The target is a domain of the bovine cation-independent mannose-6-phosphate receptor (UniProt P08169).

Target sequence: LLCGVSDGKQRFDLSALARHSELEQNWEAVDGSQREAEKKHFFINICHRVLQTGQARGCPEDAAVCAVDKNGSKNLGRFISSPTREKGNIQLSYSDGDECGGGQKIITNITLMCKPGDLESAPVLTTSRADGCFYEFEWRTAAACVL

Starting antibody Fv, with heavy (HC) and light (LC) chains each numbered sequentially: VH: QVQLVQSGAEVKKPGASVKVSCKAFGYTFTDYYLHWVRQAPGQGLEWVGWINPNSGGTNYAQKFKGRVTMTRDTSISTAYMELSRLRSDDTAVYYCARDEGYSWGFFDYWGQGTMVTVSS VL: DIQMTQSPSSVSASVGDRVTIACRASQSISSYLNWYQQRPGKAPQLLIYAASSLQSGVPSRFSGSGSGTDFTLTINSLQPEDFATYYCQQSYRIPYTFGGGTKLEIK

Here is the predicted structure of the unmutated complex.
Amino acid sequence: LLCGVSDGKQRFDLSALARHSELEQNWEAVDGSQREAEKKHFFINICHRVLQTGQARGCPEDAAVCAVDKNGSKNLGRFISSPTREKGNIQLSYSDGDECGGGQKIITNITLMCKPGDLESAPVLTTSRADGCFYEFEWRTAAACVL
Amino acid sequence: QVQLVQSGAEVKKPGASVKVSCKAFGYTFTDYYLHWVRQAPGQGLEWVGWINPNSGGTNYAQKFKGRVTMTRDTSISTAYMELSRLRSDDTAVYYCARDEGYSWGFFDYWGQGTMVTVSS
Amino acid sequence: DIQMTQSPSSVSASVGDRVTIACRASQSISSYLNWYQQRPGKAPQLLIYAASSLQSGVPSRFSGSGSGTDFTLTINSLQPEDFATYYCQQSYRIPYTFGGGTKLEIK
Repeated sequence: LLCGVSDGKQRFDLSALARHSELEQNWEAVDGSQREAEKKHFFINICHRVLQTGQARGCPEDAAVCAVDKNGSKNLGRFISSPTREKGNIQLSYSDGDECGGGQKIITNITLMCKPGDLESAPVLTTSRADGCFYEFEWRTAAACVL
Repeated sequence: QVQLVQSGAEVKKPGASVKVSCKAFGYTFTDYYLHWVRQAPGQGLEWVGWINPNSGGTNYAQKFKGRVTMTRDTSISTAYMELSRLRSDDTAVYYCARDEGYSWGFFDYWGQGTMVTVSS
Repeated sequence: DIQMTQSPSSVSASVGDRVTIACRASQSISSYLNWYQQRPGKAPQLLIYAASSLQSGVPSRFSGSGSGTDFTLTINSLQPEDFATYYCQQSYRIPYTFGGGTKLEIK
């Protein structure tokens, strides 16, 4: 698996967003609710499974995105496909997550958009499908800019 | 007042199974994870696993996978740990312990412990 | 798995003494380190969580410090009820693991 994409002329490398060490923290996003007991927290890694640290300690070992709430944790997808170019952006699709009904498994897409000079940003949840089987995040970051 | 009350001591032969109960009082049972921790005589503490009483979801330490099953009955605020194919080195006091949040891993209240003795 | 190493394994001290117990993790655990007291024949009781936060009802003579790999529990002005075994425990990554214990005995 690659943590980047090339189209022959341009190269993109997402490795700066990957977290490998227990001294680092997963990327996080929160479902828009501010109520503490109902909050769903998303722990996200790039090109790597989530680190089992902090509030992500209960996450499934192979999850690249994990949702956590008071009821437990769910695998929202694994890093089993390389990133692709999609409509001028970079898409990372994490698949083969937990079962979510009807024989389906959860899929999470992350769309990464170039924002020069910004490595301090975070992913933002943009879609949470009502059947619980699909999640989408957008992320404006310098890591998504051409090399 | 938070309290966890466990079932009484058990004596078992190798190869048998044991099921230990832990009844919760004084708090909303489904809001806190419960963990099981054991202590062999004269030795330290060993984490066995946790259960989320709300969902029934579990996570077990690798060495117990395949031999341990954690369940609960929310109608009576009671958690259970069943350990099968017992060996003499499973002789220990088994504690249930409450986690102060979802998988935070610090145990603010403990049951009194259940001695399980495995002998031929 | 993360190994937790406590030292010393036992210590003799007198009422009024100050005692420091060390705990080392085999890799960084940030501040996810907890301390428990266990009296003979009793279940452990939480003293300190998150390395330095004092659990409700625990006397202020107990304190914890450290981050990363090296942590200490300090008991100022020992009291008769403090003679017990003390365990550290990491809550950074499952399986959660405990130190081997430090037995505090009256001199």

None of these binders has been made or assayed, so every structure and outcome here is a prediction.

## Design 1: Tyrosines in CDR-H3 and CDR-L1

Q: The starting antibody is our template, the best design so far. What does HC W104Y + LC S30Y do to it?

A: The design ranks just as poorly as the start. One swap trades tryptophan for a smaller, more polar ring, and the other puts a ring in place of a small serine. The model cannot place the antibody reliably on the target before or after, so there are no contacts to interpret. The template stays as it is.

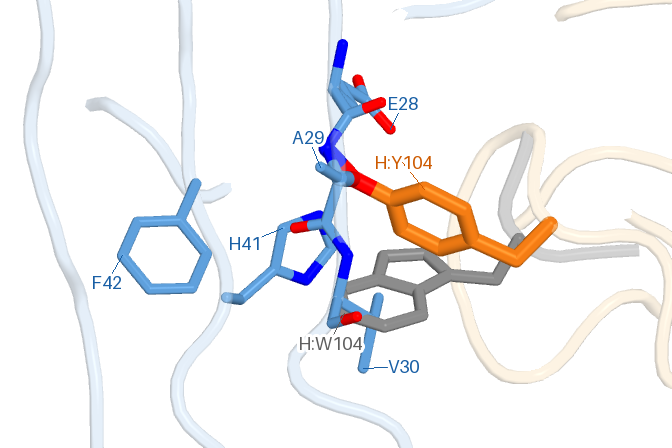
HC W104Y near target E28, V30, H41 and F42, with the old binder laid onto the new pose, the old side chain gray, the new one orange and target residues blue. The close-ups each come from a single predicted structure, whose polar contacts are dashed; only those that persist from model to model count as bonds in the text.

## Design 2: Rings in CDR-H3 and CDR-L3

Q: What about a different pairing, HC W104Y + LC I94W?

A: Computed binding is no better. Tryptophan offers a broader surface than the branched isoleucine in CDR-L3, but still no dependable binding arrangement emerges. Neither swap is kept.

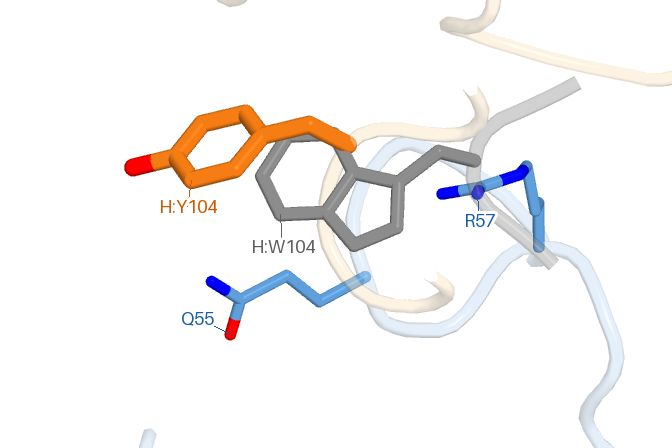
HC W104Y, shown with target Q55 and R57.

## Design 3: Proline in CDR-H3

Q: Suppose both swaps fall in CDR-H3, as HC G101P + HC W104Y. What follows?

A: Predicted affinity increases greatly. The antibody now has a defined position, with HC P101 resting against target K70 and G72, while HC Y104 only grazes target R57.

Glycine has no side chain and leaves a loop flexible, whereas proline restricts the backbone and supplies a small nonpolar surface. Since HC W104Y brings no gain in the earlier pairings, proline is the likelier cause, though it may need the tyrosine alongside it. Both swaps enter the template.

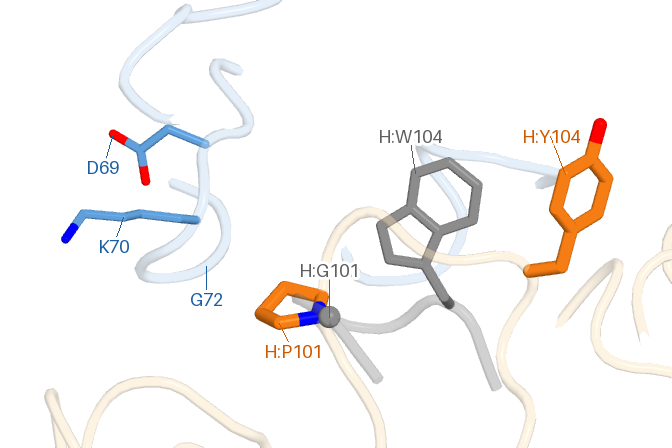
HC G101P + HC W104Y with target D69, K70 and G72, the old binder superimposed on the new pose.

## Design 4: Glycine and larger aromatics

Q: How does the template respond to HC P101G + HC Y102W + HC F106Y, all in CDR-H3?

A: It ranks far worse, and the complex is no longer well defined. In the template, HC P101 touches target K70 and G72, and HC Y102 lies against target V68, D69 and K70. HC F106 has no lasting contact. The swaps therefore disturb neighboring residues that hold the same stretch of the target. Added flexibility or a poorly fitting tryptophan could be responsible, and the design is dropped.

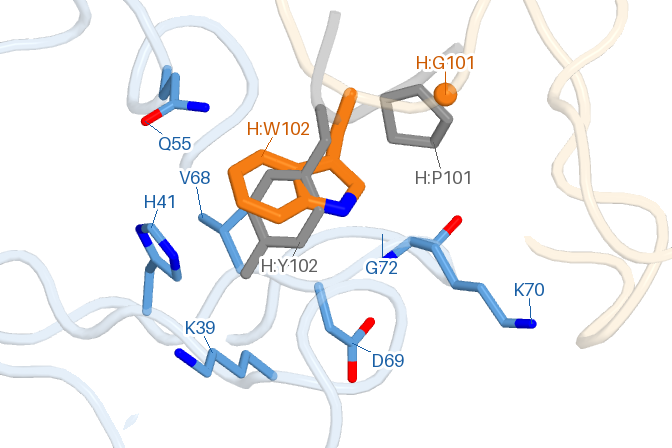
HC P101G + HC Y102W among target H41, Q55, V68, D69, K70 and G72.

## Design 5: HC 101 and LC 32

Q: What would you expect from HC P101G + LC Y32W?

A: By the model, this antibody is much less likely to bind, and its placement becomes uncertain. Besides removing the proline, it replaces a CDR-L1 tyrosine that leans on target G54 and hydrogen-bonds to the backbone of target Q55. Tryptophan is bulkier and lacks the hydroxyl, so it may not reproduce that fit. The glycine alone could also explain the loss. The template is unchanged.

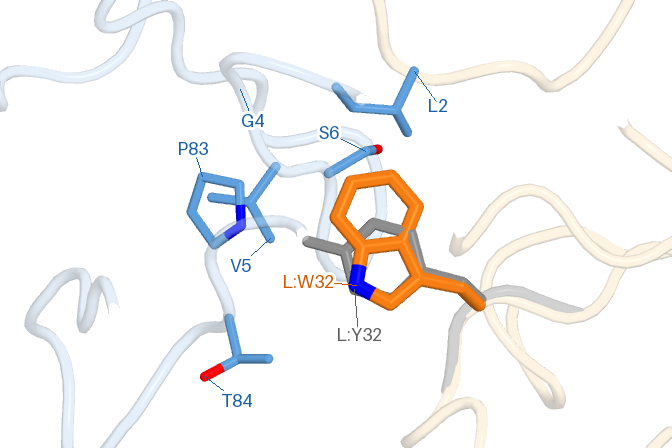
LC Y32W with target L2, G4, V5, S6, P83 and T84, the old binder overlaid on the new pose.

## Design 6: Larger side chains across the loops

Q: Where does HC N59R + HC P101W + LC Y92W take us?

A: Computed binding goes up sharply. In CDR-H2, HC N59 has no stable contact, but the longer arginine hydrogen-bonds to the backbone of target G58 and C59. HC W101 lies against target V68 and G72, where proline met K70 and G72, and its backbone bonds to target R57. Its broad ring plausibly suits the nonpolar valine.

In CDR-L3, LC W92 keeps the tyrosine's packing against target T53 and G54 and its backbone bond to G54, but loses the hydrogen bond to the target E22 backbone. LC Y96 also stops packing against target R57. The gain thus seems to come from the HC swaps, although nothing is isolated here. All three join the template.

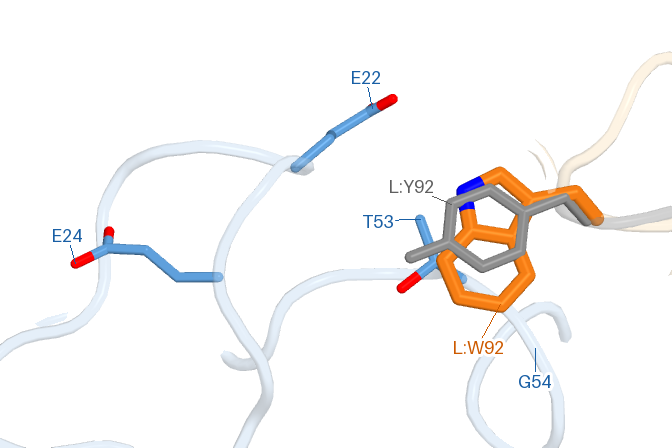
LC Y92W beside target E22, E24, T53 and G54.

## Design 7: Asparagine, glycine and tyrosine

Q: What happens with HC R59N + HC W101G + LC W92Y?

A: Predicted affinity decreases steeply, and the template stands. The arginine that reaches target G58 and C59 is gone, as is the ring against target V68 and G72, and the model finds no reliable placement. This sequence is simply the start plus HC W104Y. It differs from design 3 only in having glycine instead of proline at HC 101, which shows how much that position matters to the prediction.

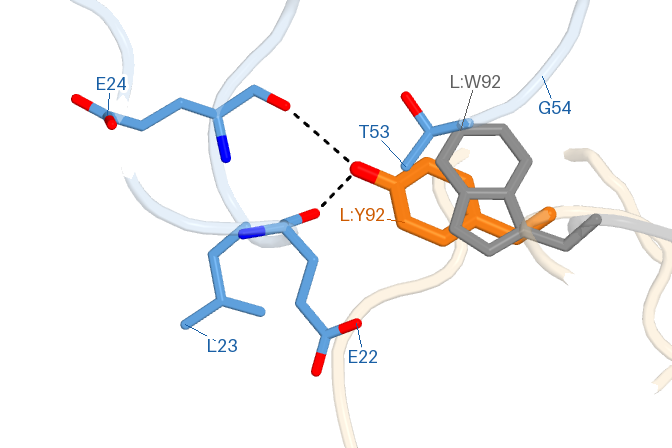
LC W92Y with target E22, L23, E24, T53 and G54.

## Design 8: Lysine at HC 59

Q: Now keep a positive charge at HC 59. How does HC R59K + HC W101G + LC W92Y fare?

A: The calculation strongly disfavors it, so it is set aside. This time the complex is defined well enough to read. LC Y92 regains its bond to the target E22 backbone, and LC Y96 again rests against target R57. Yet neither HC K59 nor HC G101 holds on to the target. The restored LC contacts apparently cannot make up for the lost HC ones, and in this setting lysine's charge does not reproduce arginine's hydrogen bonds.

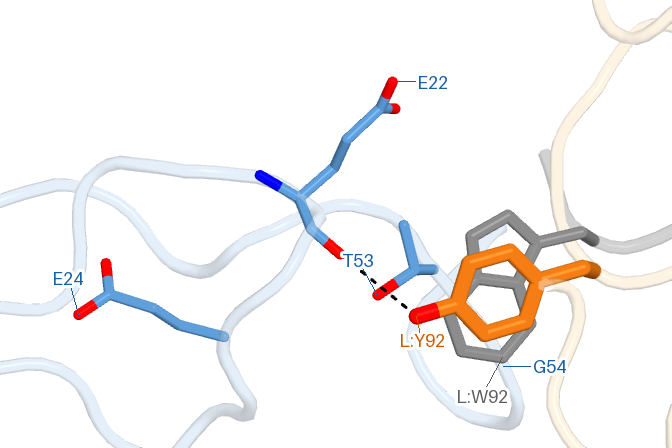
LC W92Y next to target E22, E24, T53 and G54.

## Design 9: Changes of size and charge

Q: What comes of HC Y33S + HC W101D + LC S91W?

A: The design ranks far below the template, has no trustworthy placement and is discarded. HC Y33, in CDR-H1, only brushes target G72 and S73, so it has little direct contact to lose. Aspartate at HC 101 puts a small charged group where a ring covered target V68, close to the acidic target D69. LC S91 bonds through its backbone to target R57, and tryptophan might crowd that close approach. Any of these could contribute.

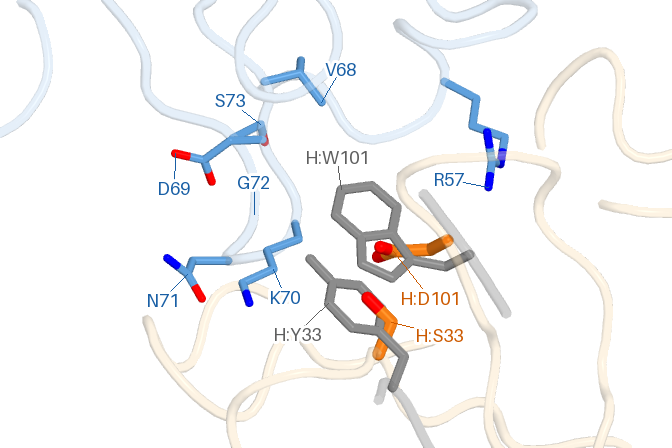
HC W101D + HC Y33S with target R57 and the stretch from V68 to S73.

## Design 10: Tyrosine at HC 59

Q: And if HC 59 carries a ring, in HC R59Y + HC W101G + LC W92Y?

A: Computed binding falls a long way, and we keep the template. With no settled complex, nothing suggests that tyrosine replaces arginine's bonds to target G58 and C59. Asparagine, lysine and tyrosine at HC 59 all fare badly beside HC G101, whereas asparagine is tolerated beside proline in design 3. That points to the glycine as the shared weakness.

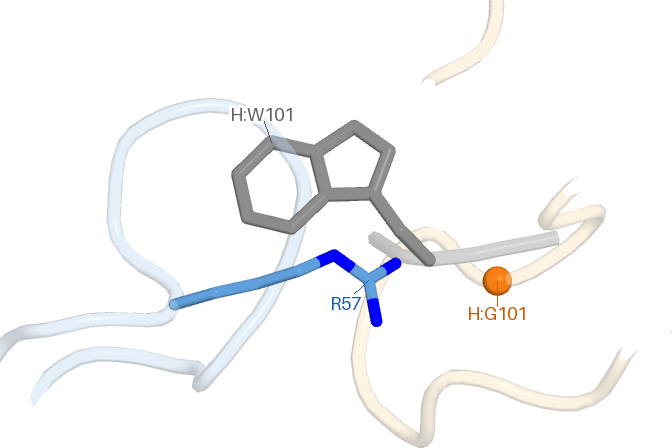
HC W101G and target R57, with the old binder laid onto the new pose.

## Design 11: Exchanging neighboring acids

Q: Two acidic residues in CDR-H3 trade places in HC R59N + HC D99E + HC E100D + LC W92Y. What is the result?

A: Predicted affinity increases. HC D99 has no persistent contact, but glutamate, one carbon longer, forms a salt bridge with target R57. HC 100 makes no steady contact as either acid. LC Y92 recovers its bond to the target E22 backbone while still lying against target T53 and G54.

CDR-H2 adjusts too. HC N52 moves its hydrogen bond from the backbone of target N71 to that of K70, and HC N54 now bonds to the same K70 backbone and touches target N71. In exchange, HC 59 loses its bonds, and HC W101 gives up its contacts with target R57 and G72. The salt bridge is an attractive explanation for the net gain, but the restored tyrosine may share in it. All four swaps are carried forward.

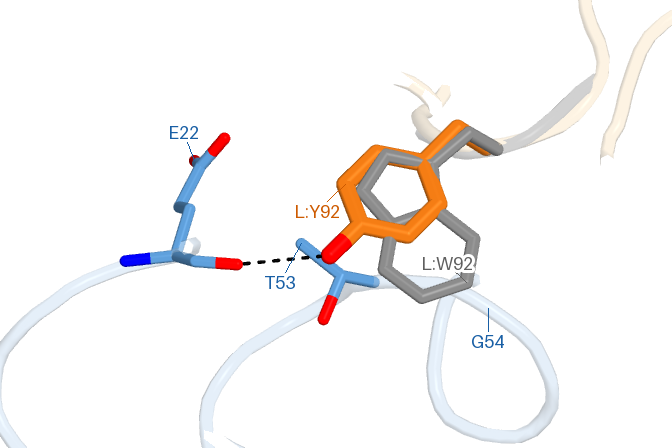
LC W92Y alongside target E22, T53 and G54.

## Design 12: Positive charges in CDR-H2

Q: What does HC S55K + HC N59R do?

A: The ranking is about the same, so the template is retained. HC S55 hydrogen-bonds to the backbone of target N71, whereas lysine merely rests against that residue. HC R59 adds a bond to the target G58 backbone, and HC N54 gains packing against target K70. The gains and the loss may cancel, or each may be small.

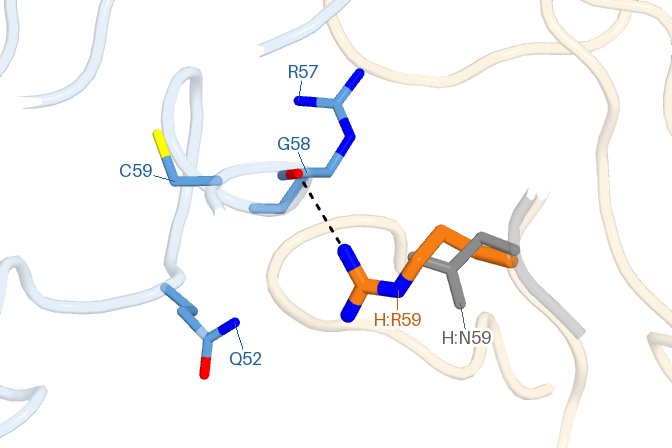
HC N59R with target Q52, R57, G58 and C59.

## Design 13: Threonine at LC 92

Q: Threonine, like tyrosine, has a hydroxyl. What is the effect of LC Y92T alone?

A: Binding becomes much less likely by the model, which can no longer position the antibody with confidence. LC Y92 covers target T53 and G54, bonds backbone to backbone with G54, and reaches the target E22 backbone. Threonine is probably too short to span that surface. Tryptophan is tolerated here in design 6 without the E22 bond, so the large aromatic face appears to matter more than the hydroxyl. The template keeps its tyrosine.

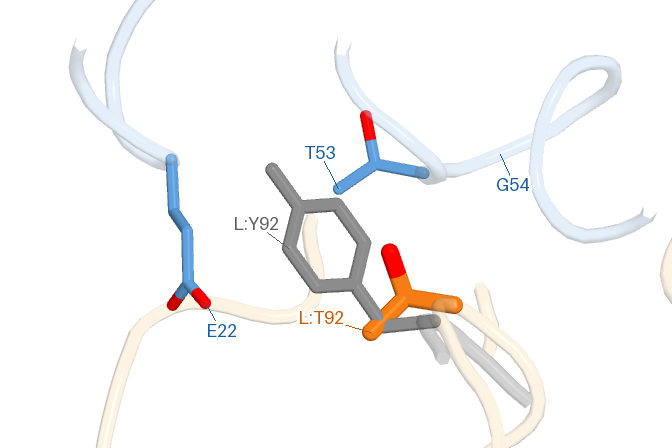
LC Y92T beside target E22, T53 and G54.

## Design 14: Arginines and a framework swap

Q: How does HC N59R + HC K65Q + LC S30R compare with the template?

A: Computed binding holds roughly level. HC R59 bonds to the backbone of target G58 and C59 and lies against G58. LC R30 reaches target Q25, where serine had no steady partner, and HC N54 gains packing against target K70. Framework position HC 65 has no regular contact before or after. The added contacts do not explain the flat result, and none of the swaps is adopted.

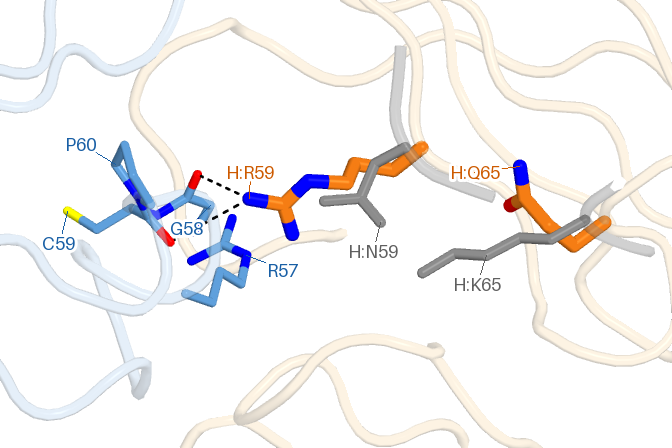
HC N59R + HC K65Q with target R57, G58, C59 and P60.

## Design 15: HC 59, HC 109 and LC 28

Q: What do you expect of HC N59R + HC Y109S + LC S28Y?

A: The calculation favors it, and it becomes the template. In CDR-L1, LC S28 scarcely reaches target L23, while tyrosine settles against that leucine, although neighboring LC Q27 loses its hydrogen bond to target E22. HC R59 again touches target G58 and bonds to the G58 and C59 backbone. HC 109, at the end of CDR-H3, has no lasting contact as either residue.

Because HC N59R also appears in designs 12 and 14 without a gain, the ring covering a nonpolar leucine is a plausible source of the improvement. A contribution from the arginine, or an indirect one from HC S109, cannot be excluded.

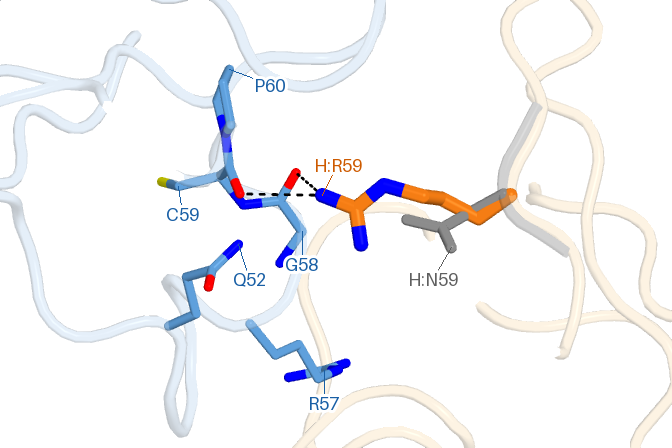
HC N59R near target Q52, R57, G58, C59 and P60.

## What this target wants from a binder

Design 15 is the best overall, ranking far above the start with a confidently predicted interface. It carries HC N59R + HC D99E + HC E100D + HC G101W + HC W104Y + HC Y109S + LC S28Y.

Final sequences: VH: QVQLVQSGAEVKKPGASVKVSCKAFGYTFTDYYLHWVRQAPGQGLEWVGWINPNSGGTRYAQKFKGRVTMTRDTSISTAYMELSRLRSDDTAVYYCAREDWYSYGFFDSWGQGTMVTVSS VL: DIQMTQSPSSVSASVGDRVTIACRASQYISSYLNWYQQRPGKAPQLLIYAASSLQSGVPSRFSGSGSGTDFTLTINSLQPEDFATYYCQQSYRIPYTFGGGTKLEIK

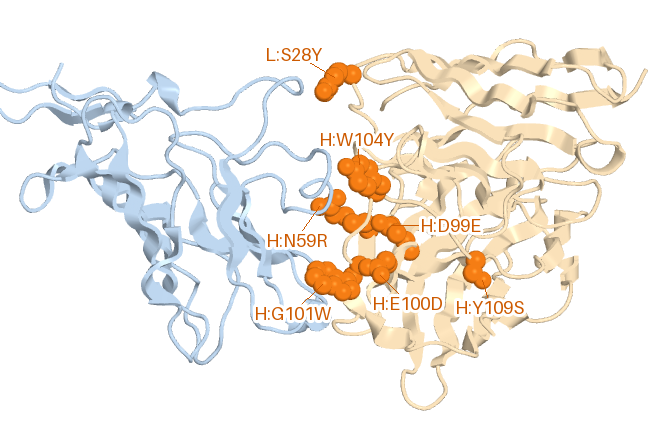
The whole final complex, with the target pale blue, the binder pale orange and side chains that differ from the start as orange spheres.

Along target V68 to N71, the predictions favor a nonpolar ring at HC 101. Proline serves, and the best designs have tryptophan, which in the final complex lies against target H41, V68, D69 and K70. Next to it, HC Y102 meets target H41 and Q55. Short polar side chains complete this patch: HC N52, N54 and S55 bond to the target backbone at K70 or N71, and HC D31 forms a salt bridge with target K70.

Around target R57, they favor an acid long enough to reach it, HC E99, with hydrogen bonds from LC Y96 and the backbones of HC S103 and LC S91, and packing from LC I94. HC W50 and HC R59 cover the adjoining target G58, though the arginine's own benefit is unproven.

Across target T53 to Q55 and E22 to L23, they favor aromatic side chains, namely the tyrosines at LC 92, LC 32 and LC 28. The evidence is firmest for LC 92, where a single swap isolates the effect.

The clearest things to avoid, by the model, are glycine at HC 101 and a small residue such as threonine at LC 92. Aspartate at HC 101 and tryptophan at HC 102, LC 32 or LC 91 are suspect, but appear only alongside other potentially harmful swaps. Extra positive residues at HC 55 or LC 30 make contacts without raising predicted affinity in the combinations tried.